The binder covers a mostly helical surface on an RNA polymerase sigma-70 region 4 domain-containing protein. This patch lies toward the target's C-terminus, mixes hydrophobic and polar side chains, and is bordered by the start of the chain. The binder, a 90-residue minibinder, meets it with its second and third helices.

Target sequence: MATQEQKIIFRKMEEILRNYPKYQKRIKMEIENLQNPQLKKSYGPGGQGGGSYEFKSEMEQIEELKQRISNNISRYKEIIFRIDECLSMVQDHKDYNFIRMRYFDKMTYEEIAEKLEVSLMSTYRMRNNILSALEIHFKTQRLIEF

Starting binder sequence: SDSFEELYEIALRILRRAFDSGASPEEVLEELDDLFDSYLEQLKSSGRLSPEVRKELDAIAKAVYERLEELADERGFFGRDDDDDEEEED

Here is the predicted structure of the unmutated complex.
């Protein structure tokens, strides 16, 4: 295990790693939304309206929505890029596959130990090793603070 | 005596010695990993590894790891109880 300071740092790193697949899914969804943006209509009395004023207002609302979607895509892409840079720096680490099993595939330590045919203690050590190797790269990419 | 009781006692002795001598948690984990791997290999080679025996070995490993985290927090003079949270999965 690690010191209290390292435990806090490792917990922050693990949160980021657990969210990595979520960011990839959000990017994919937002790209689809950008290609087919749809305004959310409010419910209320008054039935369907028609006319040039309403059409112009909808076009302006669609452009603002597209801009917000594009900004979200850029933000998520930046985070993914930074995580990908860190992962590439440790891709040759002997315990690299622990990242996928634990954080992306959401396997428990017991499931990992059984799959790899090692003791449960080995999985705790794998976690410590790979997070220690990632720490400087997460700091360099500003995913966590120095 | 039970071999798992002996394993647990050996592991606790490693923890006590390591923290008395100022060993890092990383050094302690290496020694503990070597210990538990040795027991696992002995069970495999003797034909004594079953799912039930594996579960008992893993329970001891978990208990030892939790004790390691407790001792690391005490040595750091943190002043809070260690939160033994497993990462919550989404």
């Amino acid at each position: 295990m690690a010191t209290q300071e390292q435990k806090i740092i490792f917990r922050k790193m693990e949160e980021i790693l657990r969210n990595y697949p979520k960011y990839q899914k959000r990017i994919k969804m937002e790209i689809e939304n950008l290609q087919n943006p749809q305004l959310k209509k409010s419910y209320g009395p008054g039935g369907q309206g028609g006319g040039s004023y309403e059409f112009k207002s909808e076009m302006e609302q669609i452009e603002e929505l597209k801009q917000r979607i594009s900004n979200n895509i850029s933000r998520y892409k930046e985070i993914i890029f930074r995580i990908d840079e860190c992962l590439s720096m440790v891709q040759d680490h002997k315990d690299y596959n622990f990242i996928r099993m634990r954080y992306f595939d959401k396997m428990t330590y017991e499931e990992i130990a059984e799959k790899l045919e090692v003791s449960l203690m080995s999985t705790y050590r794998m976690r410590n090793n790979i997070l220690s190797a990632l720490e400087i790269h997460f700091k360099t990419q500003r995913l966590i603070e120095f | 005596s039970d071999s798992f009781e002996e394993l647990y006692e050996i592991a606790l002795r490693i923890l006590r010695r390591a923290f008395d001598s100022g060993a890092s948690p990383e050094e302690v984990l290496e020694e503990l990993d070597d210990l538990f791997d040795s027991y696992l290999e002995q069970l495999k080679s003797s034909g004594r590894l079953s799912p039930e025996v594996r579960k008992e070995l893993d329970a001891i490993a978990k208990a030892v790891y939790e004790r390691l985290e407790e001792l690391a927090d005490e040595r750091g003079f943190f002043g809070r109880d260690d939160d033994d949270d497993e990462e919550e999965e989404d």

All structures and binding outcomes here come from a computer model, not from laboratory measurement. Each trial makes a substitution in the running best, initially the starting design, and is compared with it.

## Trial 1: E87I

What does E87I do in the binder's acidic C-terminal tail? Predicted binding stays about the same. Neither Glu87 nor the isoleucine holds a lasting contact with the target, so the new hydrophobic side chain has no evident partner. The substitution is not kept.

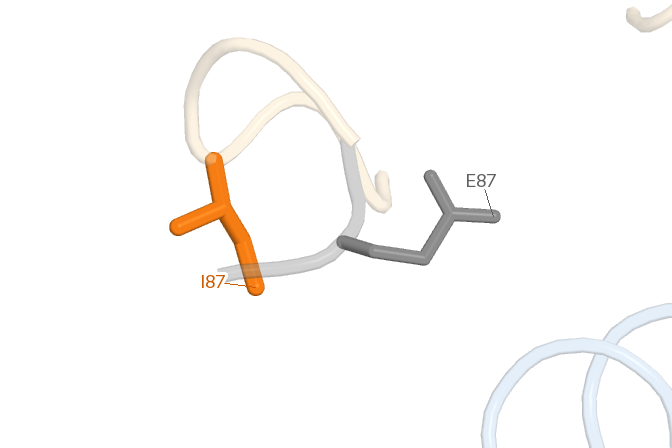
Close-up of E87I, with the old side chain gray, the new one orange and no target residue (blue in the close-ups) near enough to draw. Each close-up shows one of several predicted models, with close polar atoms joined by dashes; the text goes by what most predictions agree on, which may be fewer bonds.

## Trial 2: E89Q

Does E89Q, which removes a charge farther along the tail, matter? The variant is about as likely to bind, by the model, and is set aside. Neither side chain engages the target steadily. The pose moves, and binder Pro25 and Glu69 leave target Met1, at no apparent cost.

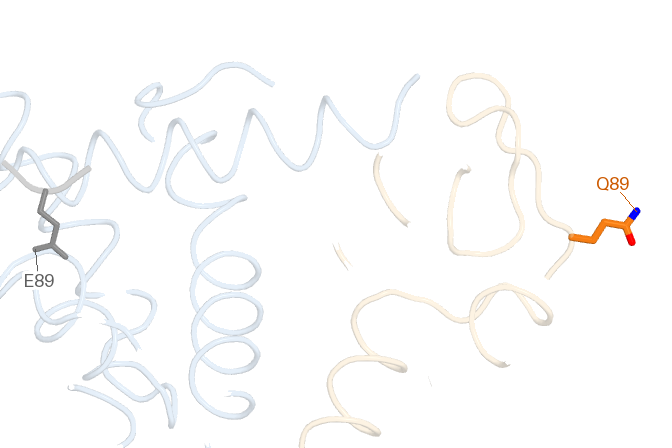
Close-up of E89Q, with no target residue close enough to show.

## Trial 3: R54M

How does R54M fare in the binder's third helix? It is predicted to bind far worse and is dropped. Arg54 hydrogen-bonds to the backbone of target Ala113 and Val118, whereas with methionine the model cannot place the binder confidently. Methionine is long but has no side-chain hydrogen-bond donor, which suggests that these backbone bonds anchor the complex.

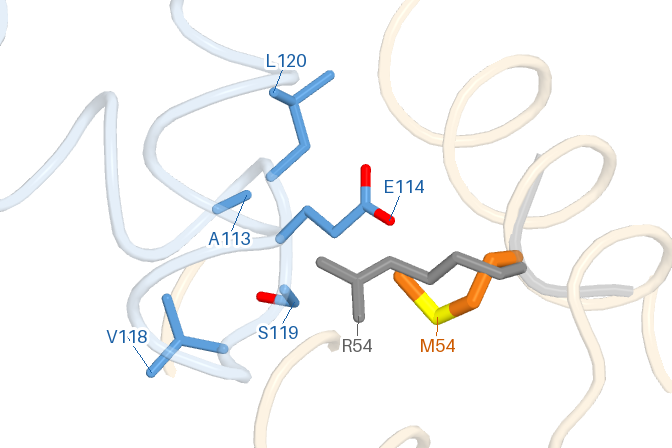
R54M laid onto the earlier pose, beside target Ala113, Glu114, Val118, Ser119 and Leu120.

## Trial 4: E86T

What follows from E86T, back in the tail? The model sees essentially no change in binding. Glu86 has no regular partner on the target, and the shorter, uncharged threonine finds none either. The running best stands.

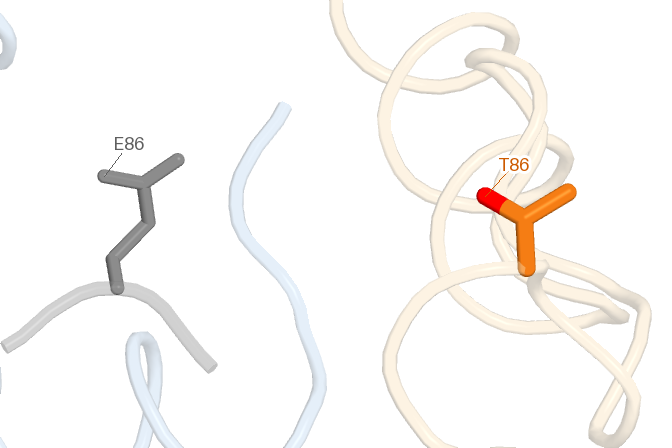
Close-up of E86T, with no target residue in drawing range.

## Trial 5: E89V

What if the tail receives E89V? Predicted binding holds level, and valine is not adopted. Like the glutamate, it forms no stable contact. Binder Glu69 again lets go of target Met1, so that contact seems dispensable.

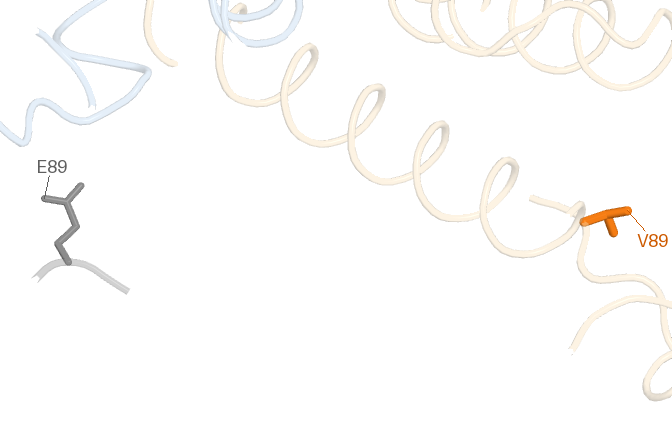
Close-up of E89V, without any target residue near enough to draw.

## Trial 6: E89N

How does a short amide behave in E89N? The design is predicted to bind about as well as before, so the running best stays. Asparagine, like glutamate, settles on no target residue, although the pose changes and binder Glu69 loses its contact with target Met1.

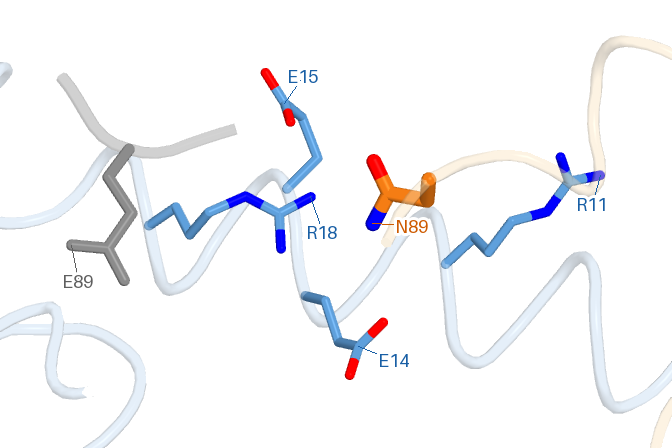
Close-up of E89N with target Arg11, Glu14, Glu15 and Arg18.

## Trial 7: D58E

What is the effect of D58E, which lengthens an acidic side chain in the third helix? It is predicted to diminish binding sharply and is discarded. Asp58 rests against target Leu120, while the glutamate variant has no reliable pose. Since the charge is unchanged, size or geometry is the likely issue. The extra methylene may not fit here, though the contacts cannot establish that.

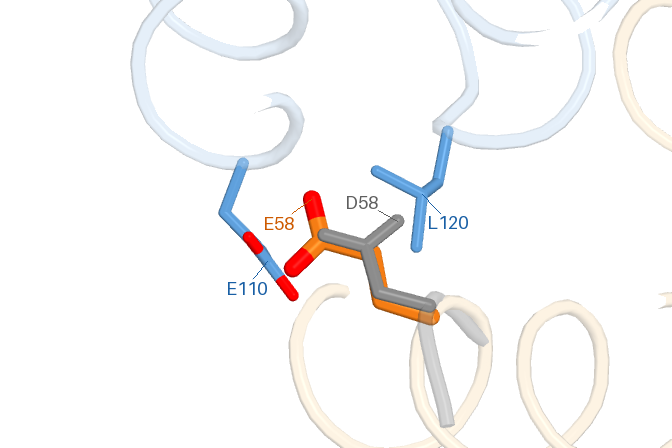
D58E laid onto the earlier pose, near target Glu110 and Leu120.

## Trial 8: E89R

Does reversing a tail charge with E89R make a difference? By the model, the variant is neither more nor less likely to bind, and it is not kept. Arginine has no steady partner, just as glutamate has none. The binder shifts, and its Pro25 and Glu69 come away from target Met1. Position 89 appears indifferent to negative, positive, neutral polar and hydrophobic side chains alike.

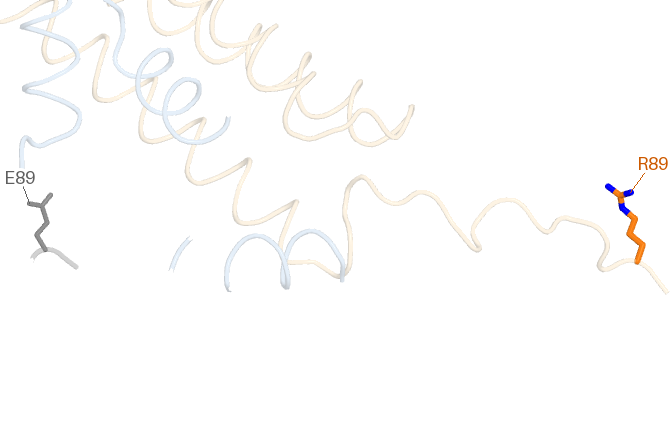
Close-up of E89R, with no target residue near enough to appear.

## Trial 9: E86S

What happens with the small serine of E86S? Binding is predicted to be much the same, leaving the running best in place. Position 86 lacks a persistent target contact before and after, as it does with threonine.

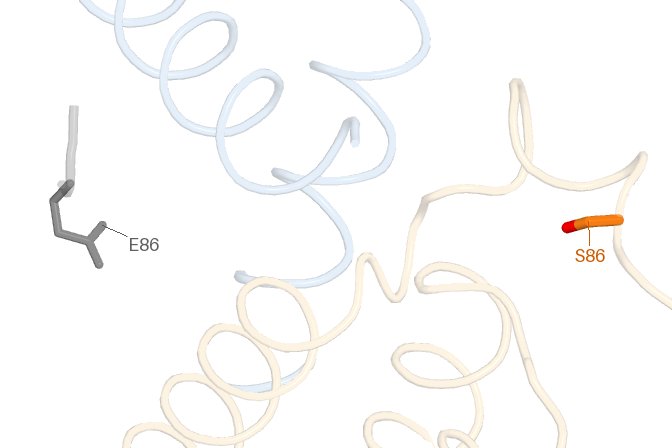
Close-up of E86S, with no target residue close enough to include.

## Trial 10: E88D

How does shortening an acidic side chain with E88D turn out? It has little effect on predicted binding and is not carried forward. Neither residue holds on to the target, and binder Pro25 and Glu69 lose their contacts with target Met1. The contrast with D58E suggests that the cost of exchanging aspartate and glutamate depends on whether the residue sits in the interface.

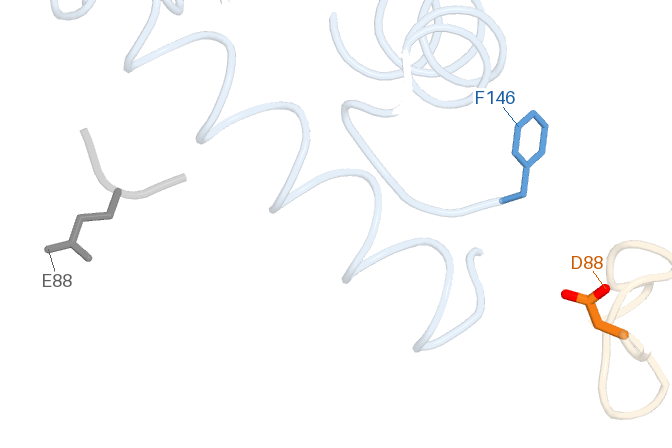
Close-up of E88D with target Phe146.

## Trial 11: P25I

What does P25I do at the start of the binder's second helix? It is predicted to boost binding and becomes the running best. Both proline and isoleucine lie against target Met1, while binder Glu69 loses its contact there. The larger, branched side chain may cover the methionine more fully, but the partner is the same, so the contacts alone do not explain the gain.

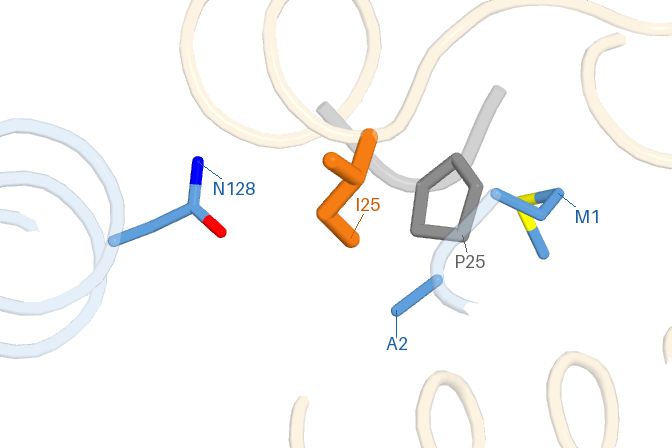
Close-up of P25I with target Met1, Ala2 and Asn128.

## Trial 12: L29W

How does L29W, one helical turn along, affect the design carrying Ile25? The variant is far less likely to bind, by the model, and is rejected. Leu29 nestles against target Arg125 and Asn128. Tryptophan keeps Arg125 but trades Asn128 for target Met121 and Tyr124. The pose shifts, and binder Lys44 loses its hydrogen bond to the backbone of target Glu117. The bulky indole probably cannot fit without displacing the binder.

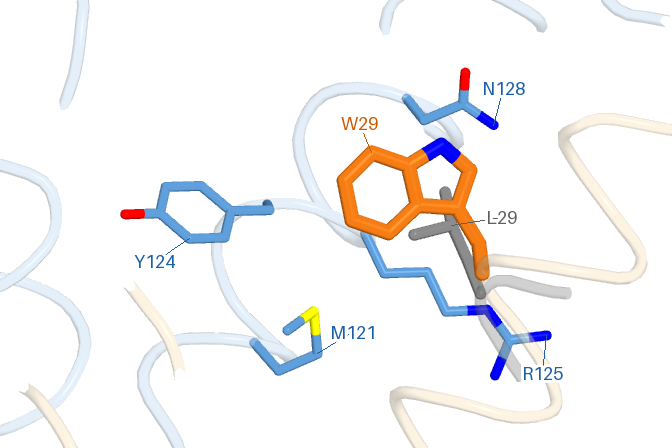
Close-up of L29W with target Met121, Tyr124, Arg125 and Asn128.

## Trial 13: D33A

What comes of D33A in the middle of the second helix? The design is predicted to bind better, and the running best now carries P25I+D33A. Asp33 lies against target Ser122 and Arg125, hydrogen-bonding to the first and forming a salt bridge with the second. Alanine gives up those polar bonds, yet still touches both residues and also meets target Met121.

Elsewhere, binder Asp37 gains a hydrogen bond to the backbone of target Ser119, and binder Lys62 forms a salt bridge with target Glu110 and leans on target Leu120. Binder Glu30 stops packing against target Arg125, binder Leu40 leaves target Ser119, and binder Lys44 loses its bond to the target Glu117 backbone. Plausibly, the small, helix-friendly alanine lets the helices seat more snugly and avoids the cost of stripping water from a carboxylate.

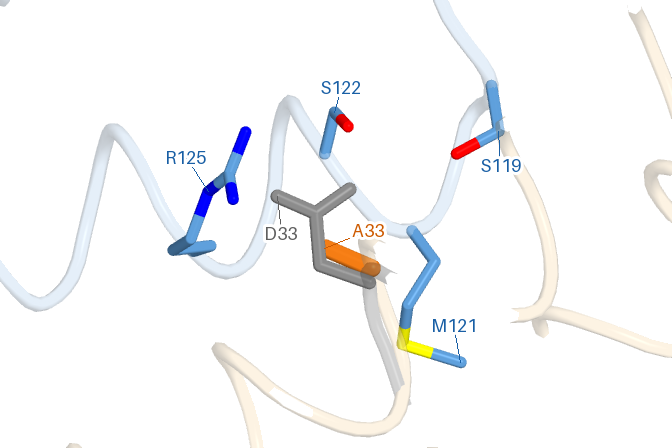
Close-up of D33A with target Ser119, Met121, Ser122 and Arg125.

## Trial 14: A61V

What does the added bulk of A61V do in the third helix? Predicted binding barely moves, so alanine stays. Ala61 sits against target Leu120 and Met121. Valine retains both and reaches target Tyr124, while binder Tyr65 picks up target Met121. There seems to be room for a slightly larger hydrophobic residue, but the extra contacts bring no clear benefit.

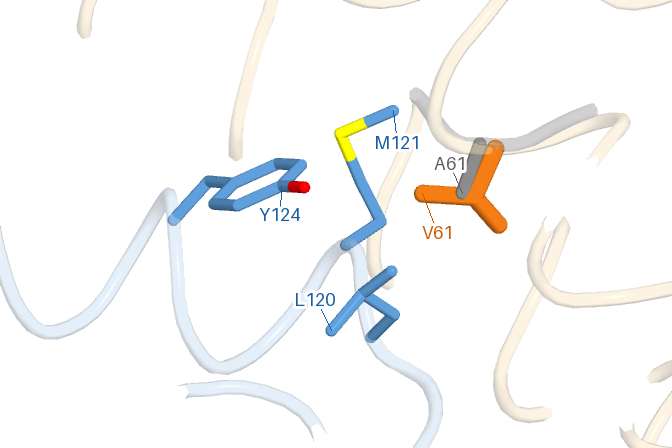
Close-up of A61V with target Leu120, Met121 and Tyr124.

## Trial 15: A23F

How does A23F fare in the loop before the second helix? The variant is predicted to bind about equally well and is not retained. Ala23 only grazes target Met1, and phenylalanine has no lasting contact at all, so its ring appears to add nothing to the interface.

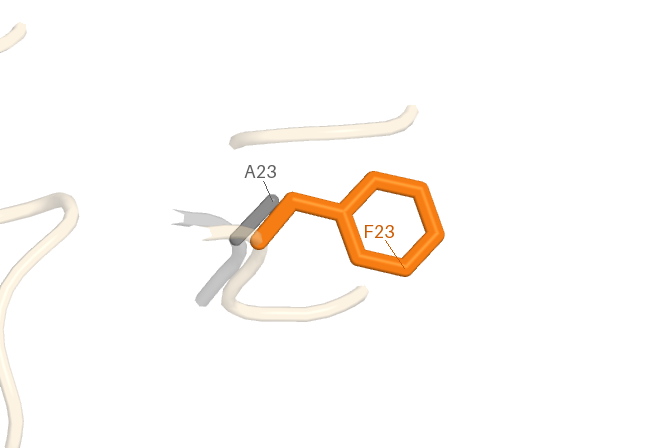
Close-up of A23F, with no target residue close enough to draw.

## Trial 16: S24D

What about S24D, which adds a negative charge to the same loop? The predicted binding is essentially unchanged, and serine stays. Both side chains merely brush target Met1. Binder Ala72 gains a contact with target Ala2, without noticeable benefit.

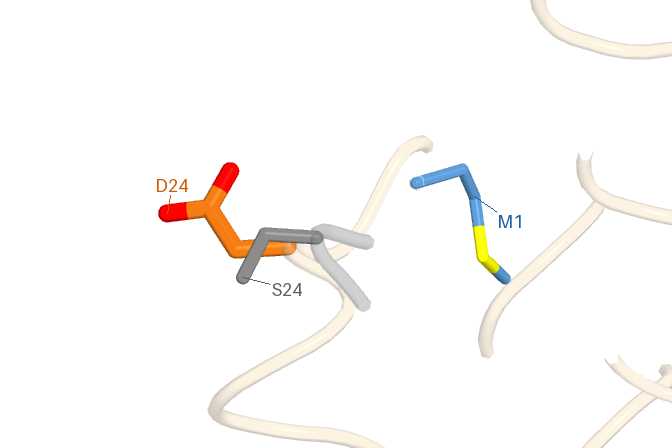
Close-up of S24D with target Met1.

## Trial 17: D73R

What does the charge reversal D73R do late in the third helix? The design remains about as likely to bind, by the model, and the substitution is not kept. Asp73 hydrogen-bonds to target Gln4 and forms a salt bridge with target Lys7, whereas arginine has no steady partner. These bonds lie at the rim of the site, where competition from water may leave them worth little.

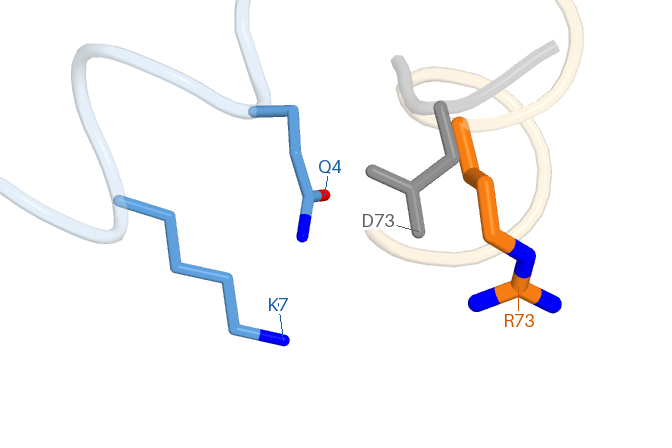
Close-up of D73R with target Gln4 and Lys7.

## The best design

The best design overall carries P25I+D33A. It is predicted to bind far better than the starting design, with a confidently modelled interface.

Final binder sequence: SDSFEELYEIALRILRRAFDSGASIEEVLEELADLFDSYLEQLKSSGRLSPEVRKELDAIAKAVYERLEELADERGFFGRDDDDDEEEED

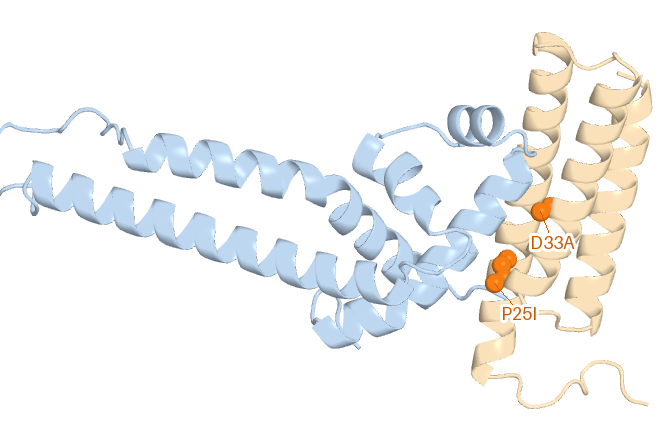
The final complex, with the target pale blue, the binder pale orange and the side chains that differ from the start as orange spheres.

## What this target wants

The predictions favor a close hydrophobic fit around target Leu120, Met121 and Tyr124. Binder Leu32, Ala33, Phe36, Ala61 and Val64 surround the methionine, and binder Leu29 and Tyr65 meet the tyrosine. Alanine is preferred to aspartate at binder position 33, leucine to tryptophan at 29, and isoleucine to proline at 25, beside target Met1. Position 61 accepts alanine or valine.

Among the binder's polar residues, the model favors keeping Arg54, which bonds to the target Val118 backbone, and the short Asp58 against target Leu120. Binder Asp37 hydrogen-bonds to target Ser119 and Ser122. Salt bridges join binder Glu30 and Asp34 to target Arg125, binder Lys44 to target Glu117, and binder Lys62 to target Glu110, though no trial substitutes these residues.

The predictions argue against removing the hydrogen-bond donor at 54, lengthening the side chain at 58 or placing a bulky ring at 29. The substitutions tried at binder positions 23, 24, 73 and 86 to 89 make little predicted difference.